Biochemist: The target is a DUF4440 domain-containing protein from Lysobacter, possibly just one domain of it: MDTVALQAHLLELEQRLLQPATRASVAALDGLVADDFVEIASSGRAFGKDEVLTRLPREAGLFQYRIEDFSLRLLGAGLALATYRATIVDADAARPARHSLRSSLWRHEDAGWRMVFHQGTPIAADRD

The starting design is a nanobody: QVQLVESGGGSVQAGGSLRLSCAASGSTLSTKVYGWFRQAPGKEREGVAALYPIGGLTYYANSVKGRFTVSLDNAKNTVYLQMNSLKPEDTALYYCAAALRYVKSSTDPSQYDYWGQGTQVTVSA

The predicted pose of the binder on its target:
């Protein structure tokens, strides 16, 4: 099965969620996150869409995010699992980058694709 | 508004190589996908390759995978199709296409909004 077109679309949506302007906008976040969304933070705390919409706009910061090794698996009609490596860099590039492996579950809804689940696992710096 | 102009077509013997170019102009920053299509006499237009500028993802039809390579030069807004190990069945009119929205299928010509005029590729036995 060729899923290249969907992979390109969901990669763009993942990148859009990482943009400071998107993260500062309740309306933009509401359009990309499902009502039943759950994230499990690296601290072990789980939270849902309500917290995303209230907390992220206050925390829109000066971080740059880079997505690498983005891979997509179709799990069923309108359901896709994305996995990738993320690198988080402070705007002041002097601090060490933080790395993680990430997974997201995306569901196709009437208005488009929305993220249903997200979890990241911190990892050591890249081998290169 | 995107304008596409293909070049690089011609005649070559089987086993040879050609590089097609597709110069894009206009609202090129809005382009979500570039596609290469071909149409042989008496056949339907078929998708050959596609390139998604964001992420650099590429798609290839099974009949050309391993022989054709699509690439994008962002500085020149030019998409290339490098065609190696050409076969007589590759003979066709080759088209460049673009869409300003994400498509559900890389090979569905109905999902591409802008088209070039085509450039002929002829591969002799």
């Amino acid at each position: 099965m060729d899923t290249v077109a969907l992979q390109a679309h969901l990669l763009e949506l993942e990148q859009r969620l990482l943009q400071p302007a998107t993260r500062a906008s309740v309306a933009a976040l509401d359009g990309l996150v499902a009502d039943d969304f759950v994230e499990i933070a690296s601290s072990g705390r789980a939270f849902g869409k309500d917290e995303v919409l209230t907390r992220l706009p206050r925390e829109a910061g000066l971080f740059q995010y880079r997505i690498e090794d983005f891979s997509l698996r179709l799990l069923g009609a309108g359901l896709a699992l994305a996995t990738y490596r993320a690198t988080i860099v402070d705007a002041d590039a002097a601090r060490p980058a933080r790395h993680s492996l990430r997974s997201s579950l995306w569901r196709h809804e009437d208005a488009g694709w929305r993220m249903v689940f997200h979890q990241g696992t911190p990892i050591a710096a890249d081998r290169d | 508004q995107v304008q596409l102009v293909e070049s690089g077509g011609g005649s070559v013997q089987a086993g040879g190589s050609l590089r097609l170019s597709c110069a894009a102009s206009g609202s090129t920053l809005s382009t979500k996908v570039y596609g290469w299509f071909r149409q042989a006499p008496g056949k339907e237009r078929e998708g050959v390759a596609a390139l998604y500028p964001i992420g650099g993802l590429t798609y290839y039809a099974n009949s050309v995978k391993g022989r054709f390579t699509v690439s994008l030069d962002n500085a020149k807004n030019t998409v290339y199709l490098q065609m190696n190990s050409l076969k007589p069945e590759d003979t066709a009119l080759y088209y460049c296409a673009a869409a300003l929205r994400y498509v559900k299928s890389s090979t569905d010509p109905s999902q591409y909004d802008y088209w070039g005029q085509g450039t002929q590729v002829t591969v002799s036995a």

How does it sit?

Structural biologist: Against the target's N-terminal helix and the short loop before it. The structures and binding outcomes here are all predictions, with nothing measured. Numbering runs sequentially along each chain, not by an antibody scheme.

In the binder's CDR2, Tyr52 lies against the target's Val4, Ala5 and Ala8, Ile54 against Glu12, Leu57 against Gln7 and Ala8, and Tyr59 against Asp2 and Val4. From CDR3, Tyr102 meets the target's His9. This design is the reference until a mutant improves on it.

Biochemist: Take L57I, where the binder's leucine touches the target's Gln7 and Ala8.

Structural biologist: The mutant is a better predicted binder and becomes the reference. Ile57 keeps both partners, and the binder's Ile54 now also reaches the target's Gln15. Branching closer to the backbone may seat CDR2 more snugly on the helix.

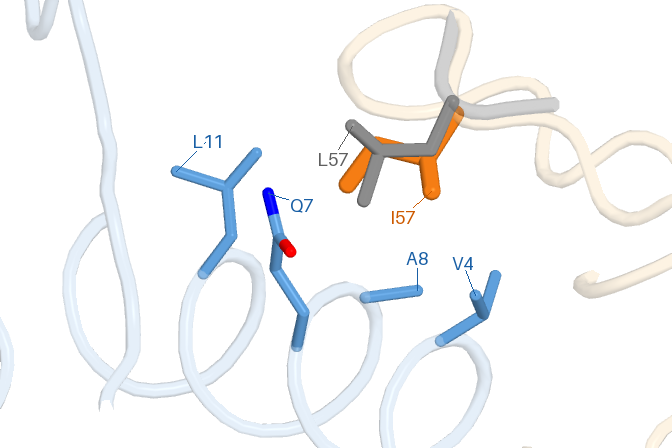
L57I, with the old side chain in gray, the new one in orange and the target's Val4, Gln7, Ala8 and Leu11 in blue. In every panel, a dashed line is a polar contact in that particular model; the discussion ignores those that don't recur across predictions.

Biochemist: What about L29F, I54V and K104Y together? Leu29 in CDR1 has no consistent target contact, Ile54 touches Glu12 and Gln15, and Lys104 makes a backbone-to-backbone hydrogen bond with the target's Asp2.

Structural biologist: That gives a better predicted binder, and all three carry forward. Val54 rests on the target's Ala8, Leu11 and Glu12, and the binder's Tyr102 gains a hydrogen bond to Glu12. Phe29 still lacks a regular partner, while Tyr104 only grazes Asp2 and Ala5. Valine may fit the helix more closely, but no single replacement can take the credit.

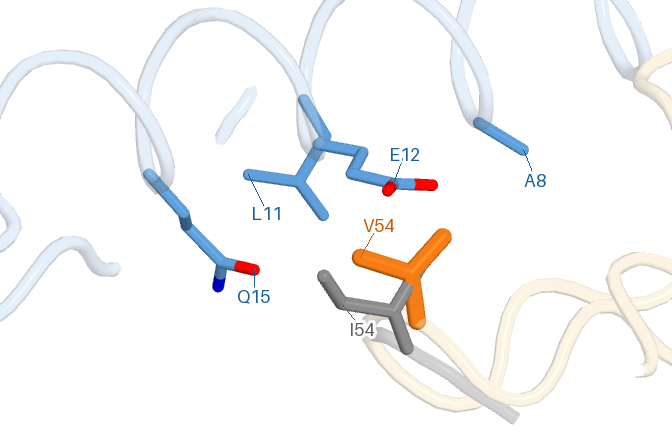
I54V beside the target's Ala8, Leu11, Glu12 and Gln15.

Biochemist: Now G55R, Y59Q and Y102R. Gly55 brushes the target's Leu11, Tyr59 covers Val4, and Tyr102 lies along Ala8, His9 and Glu12, hydrogen bonding to the glutamate.

Structural biologist: This is a far poorer predicted binder, with no reliable placement on the target. Losing two aromatic rings while adding bulk beside Leu11 could explain it, though the effects can't be separated.

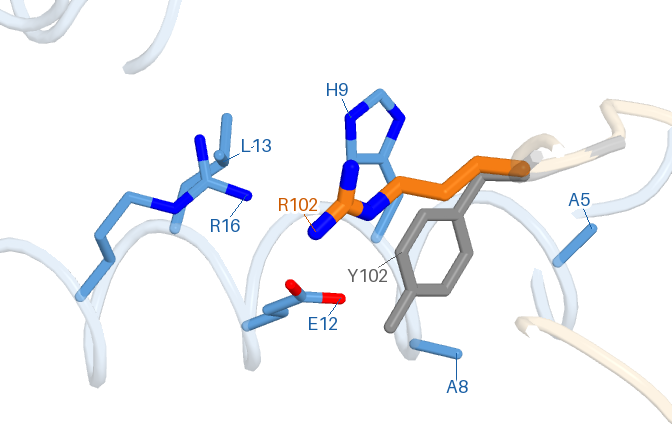
Y102R overlaid on the reference pose, with the target's Ala5, Ala8, His9, Glu12, Leu13 and Arg16.

Biochemist: And Y59I, V103E and Y104N? Tyr59 sits on the target's Val4, Val103 skims Ala5, and Tyr104 lightly touches Asp2 and Ala5.

Structural biologist: Again a much poorer predicted binder, and its position is uncertain. Glu103 could bring negative charge near the target's Asp2, and two rings disappear, but any of the three might be responsible.

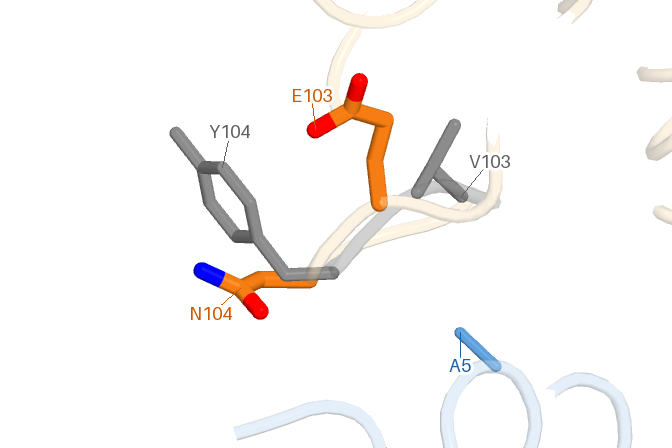
Y104N and V103E superimposed on the reference pose near the target's Ala5.

Biochemist: Consider Y102L alone. That tyrosine contacts the target's Ala8, His9 and Glu12.

Structural biologist: It makes a far poorer predicted binder. Leu102 still touches His9 and Glu12, but loses Ala8 and the hydrogen bond. The binder's Val54 also lets go of Ala8 and Glu12, although Tyr104 picks up the target's Met1. A hydrophobic side chain seems insufficient: tyrosine offers both a broad ring and a hydroxyl that can donate to a carboxylate.

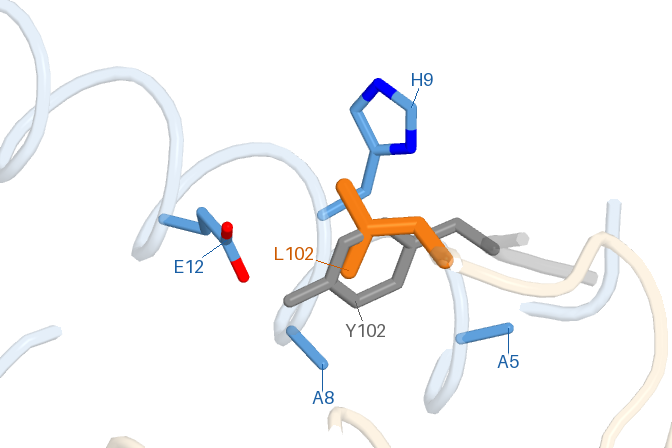
Y102L with the target's Ala5, Ala8, His9 and Glu12.

Biochemist: How does S106Q fare? The serine hydrogen bonds to the target's Asp2 through both its backbone and its side chain.

Structural biologist: It is a poorer predicted binder. Gln106 keeps one bond to Asp2 but loses the backbone one. The binder's Tyr104 gains contact with the target's Ala5 and Leu6 and a hydrogen bond to His9, while Tyr59 leaves Val4. The longer side chain probably shifts the binder, and the new contacts don't make up for it.

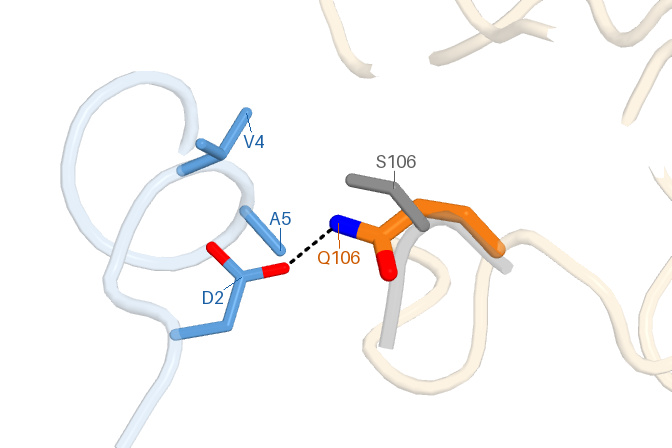
S106Q with the target's Asp2, Val4 and Ala5.

Biochemist: What happens with V54S, where the valine rests on the target's Ala8, Leu11 and Glu12?

Structural biologist: The result is a much poorer predicted binder. Ser54 hydrogen bonds to the target's Gln15 but gives up that packing. An exposed hydrogen bond competes with water, so it likely cannot repay the loss of nonpolar contact.

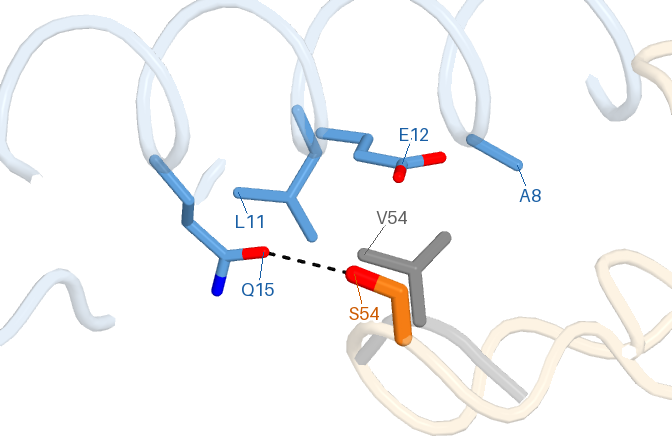
V54S with the target's Ala8, Leu11, Glu12 and Gln15.

Biochemist: Then S106Y, again at the serine bonded to the target's Asp2.

Structural biologist: A far poorer predicted binder, lacking a dependable pose. Tyrosine has a hydroxyl too, but much farther from the backbone. Together with glutamine, it suggests this spot needs a short side chain.

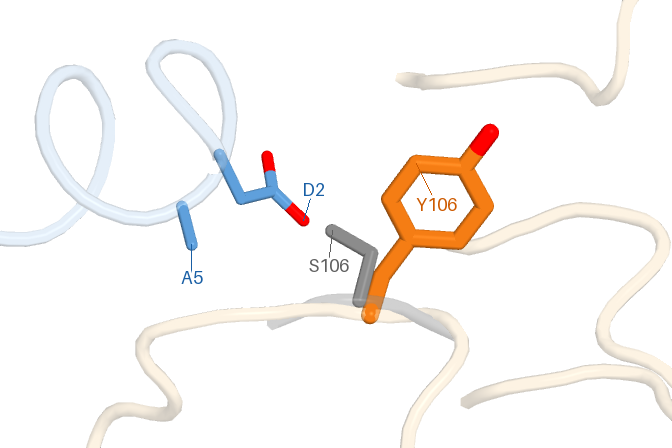
S106Y placed on the reference pose beside the target's Asp2 and Ala5.

Biochemist: What of Y52E? That tyrosine spans the target's Val4, Ala5 and Ala8.

Structural biologist: This mutant is a much poorer predicted binder, and no clear docking emerges. Those three side chains are nonpolar, so a glutamate would probably shed water without finding a compensating partner.

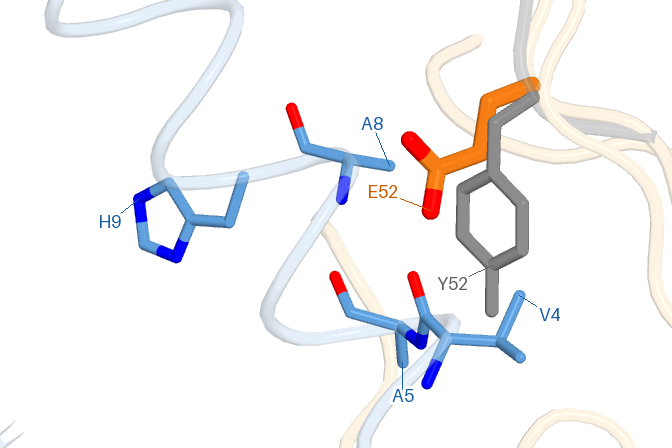
Y52E overlaid on the reference pose, with the target's Val4, Ala5, Ala8 and His9.

Biochemist: Suppose I57L, Y102L and V103T are combined. Ile57 touches the target's Gln7 and Ala8, Tyr102 meets Ala8, His9 and Glu12, and Val103 grazes Ala5.

Structural biologist: They yield a far poorer predicted binder whose placement is unresolved. Y102L is very costly by itself, and I57L undoes an earlier gain, so this says little about threonine at 103.

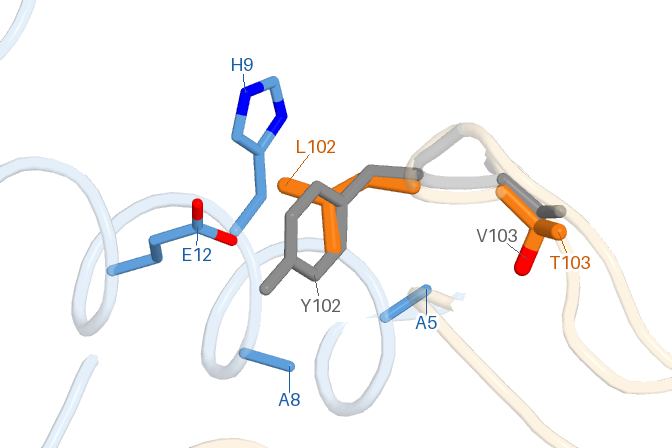
Y102L and V103T superimposed on the reference pose, with the target's Ala5, Ala8, His9 and Glu12.

Biochemist: And Y52M, V54H and S106K? Tyr52 covers the target's Val4, Ala5 and Ala8, Val54 meets Ala8, Leu11 and Glu12, and Ser106 bonds to Asp2.

Structural biologist: We get a much poorer predicted binder with no trustworthy pose. Lysine might seem a good match for Asp2, but it is long, like the other replacements at 106. With two packing positions also altered, the cause stays open.

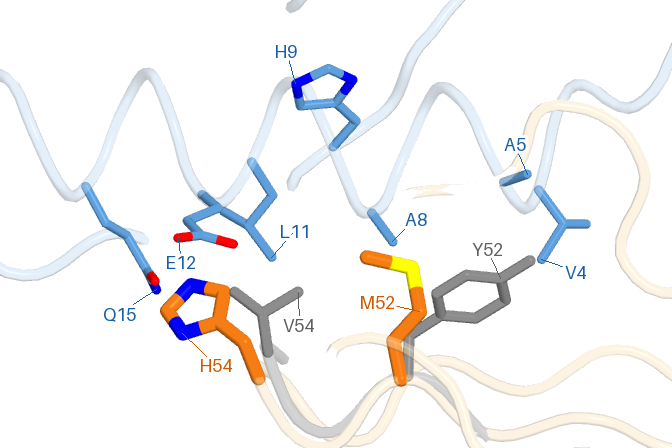
V54H and Y52M placed on the reference pose, with the target's Val4, Ala5, Ala8, His9, Leu11, Glu12 and Gln15.

Biochemist: How about I57V, at the isoleucine touching the target's Gln7 and Ala8?

Structural biologist: That one is a poorer predicted binder. Val57 holds Ala8 but no longer reaches Gln7. Valine has isoleucine's branching and leucine has its size, yet both trail it, so the site appears to reward having both.

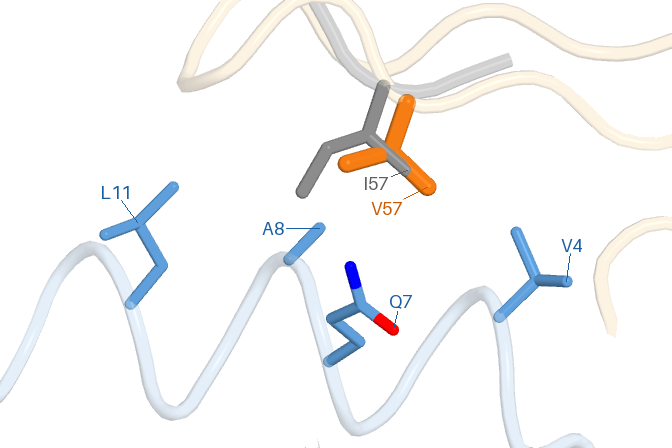
I57V with the target's Val4, Gln7, Ala8 and Leu11.

Biochemist: Take G55D, where the glycine just brushes the target's Leu11.

Structural biologist: It comes out a far poorer predicted binder, without a settled position. So light a contact hardly explains that. The loop may need glycine's backbone freedom, or a charged side chain may sit badly beside Leu11.

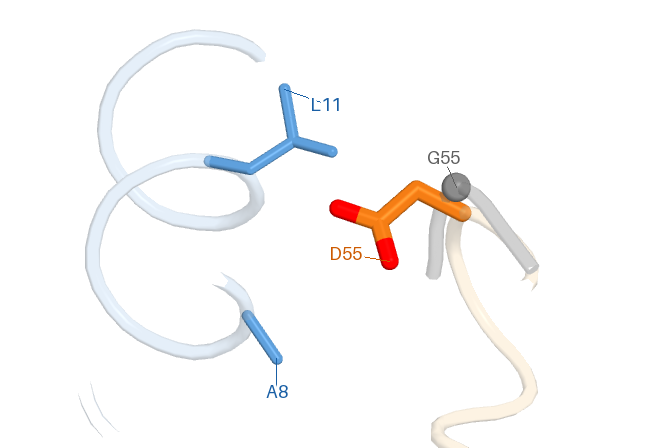
G55D overlaid on the reference pose near the target's Ala8 and Leu11.

Biochemist: What does Y102K do, replacing the tyrosine that contacts the target's Ala8 and His9 and bonds to Glu12?

Structural biologist: It produces a much poorer predicted binder. Lys102 forms no salt bridge with Glu12, touching the target's Met1 and His9 instead. The binder's Tyr104 also meets Met1, and Val54 loses Ala8. As with leucine, removing the ring seems to unsettle neighboring contacts.

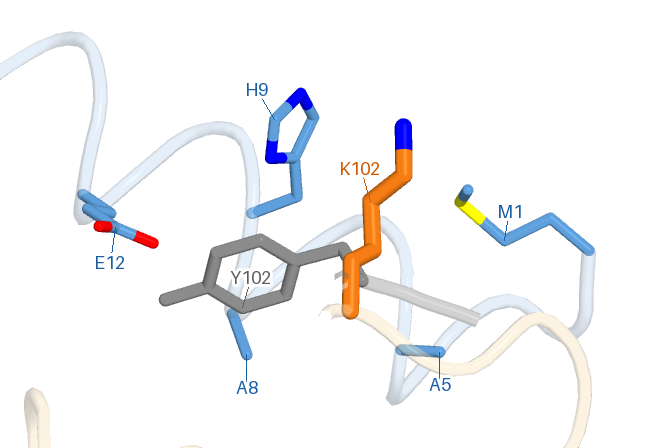
Y102K with the target's Met1, Ala5, Ala8, His9 and Glu12.

Biochemist: And V103P, where the valine skims the target's Ala5?

Structural biologist: The mutant is a better predicted binder and becomes the reference. Pro103 still only skims Ala5, but the binder's Tyr104 now lies against the target's Met1. Proline restricts the backbone and may hold CDR3 in a useful shape. The Met1 contact alone is unlikely to explain it, since poorer mutants make it too.

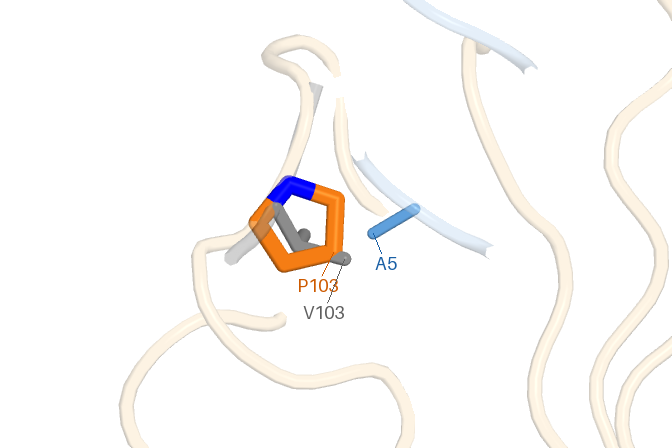
V103P beside the target's Ala5.

Biochemist: Which design is best overall?

Structural biologist: That one, carrying L29F, I54V, L57I, V103P and K104Y. It is a far better predicted binder than the start, with a confidently modelled interface. Its sequence is: QVQLVESGGGSVQAGGSLRLSCAASGSTFSTKVYGWFRQAPGKEREGVAALYPVGGITYYANSVKGRFTVSLDNAKNTVYLQMNSLKPEDTALYYCAAALRYPYSSTDPSQYDYWGQGTQVTVSA

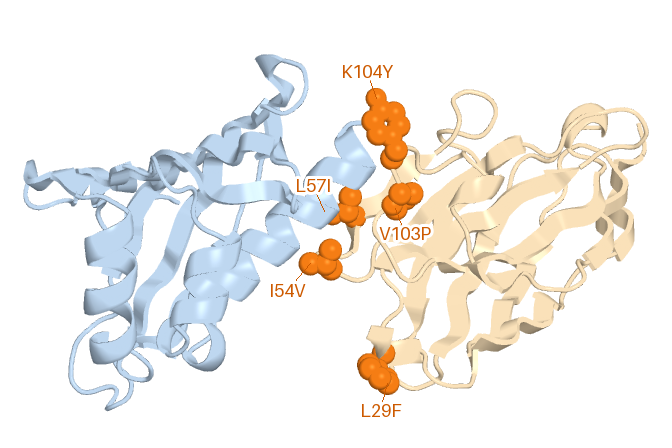
The final complex, with the target in pale blue, the binder in pale orange and side chains that differ from the start as orange spheres.

Biochemist: So what does this target want from a binder?

Structural biologist: The predictions favor nonpolar cover for the helix around the target's Val4, Ala5, Ala8 and Leu11. In CDR2, that means a tyrosine ring at 52, a compact hydrophobic residue such as valine at 54, and isoleucine at 57, with glycine kept at 55. Tyr59 also covers Val4, though it is never replaced alone.

In CDR3, they favor Tyr102 for its packing and its hydrogen bond to the target's Glu12, proline at 103, and a short serine at 106 for Asp2. In the final model, Tyr104 lies against the target's Met1 and hydrogen bonds to the backbones of Met1 and Asp2. The binder's Lys32 forms a salt bridge with Glu12 but sits near the like-charged Arg16, and its net value is untested.

The predictions argue against acidic residues at 52 or 55, trading the packing at 54 for a hydrogen bond, long side chains at 106, and giving up the tyrosine at 102.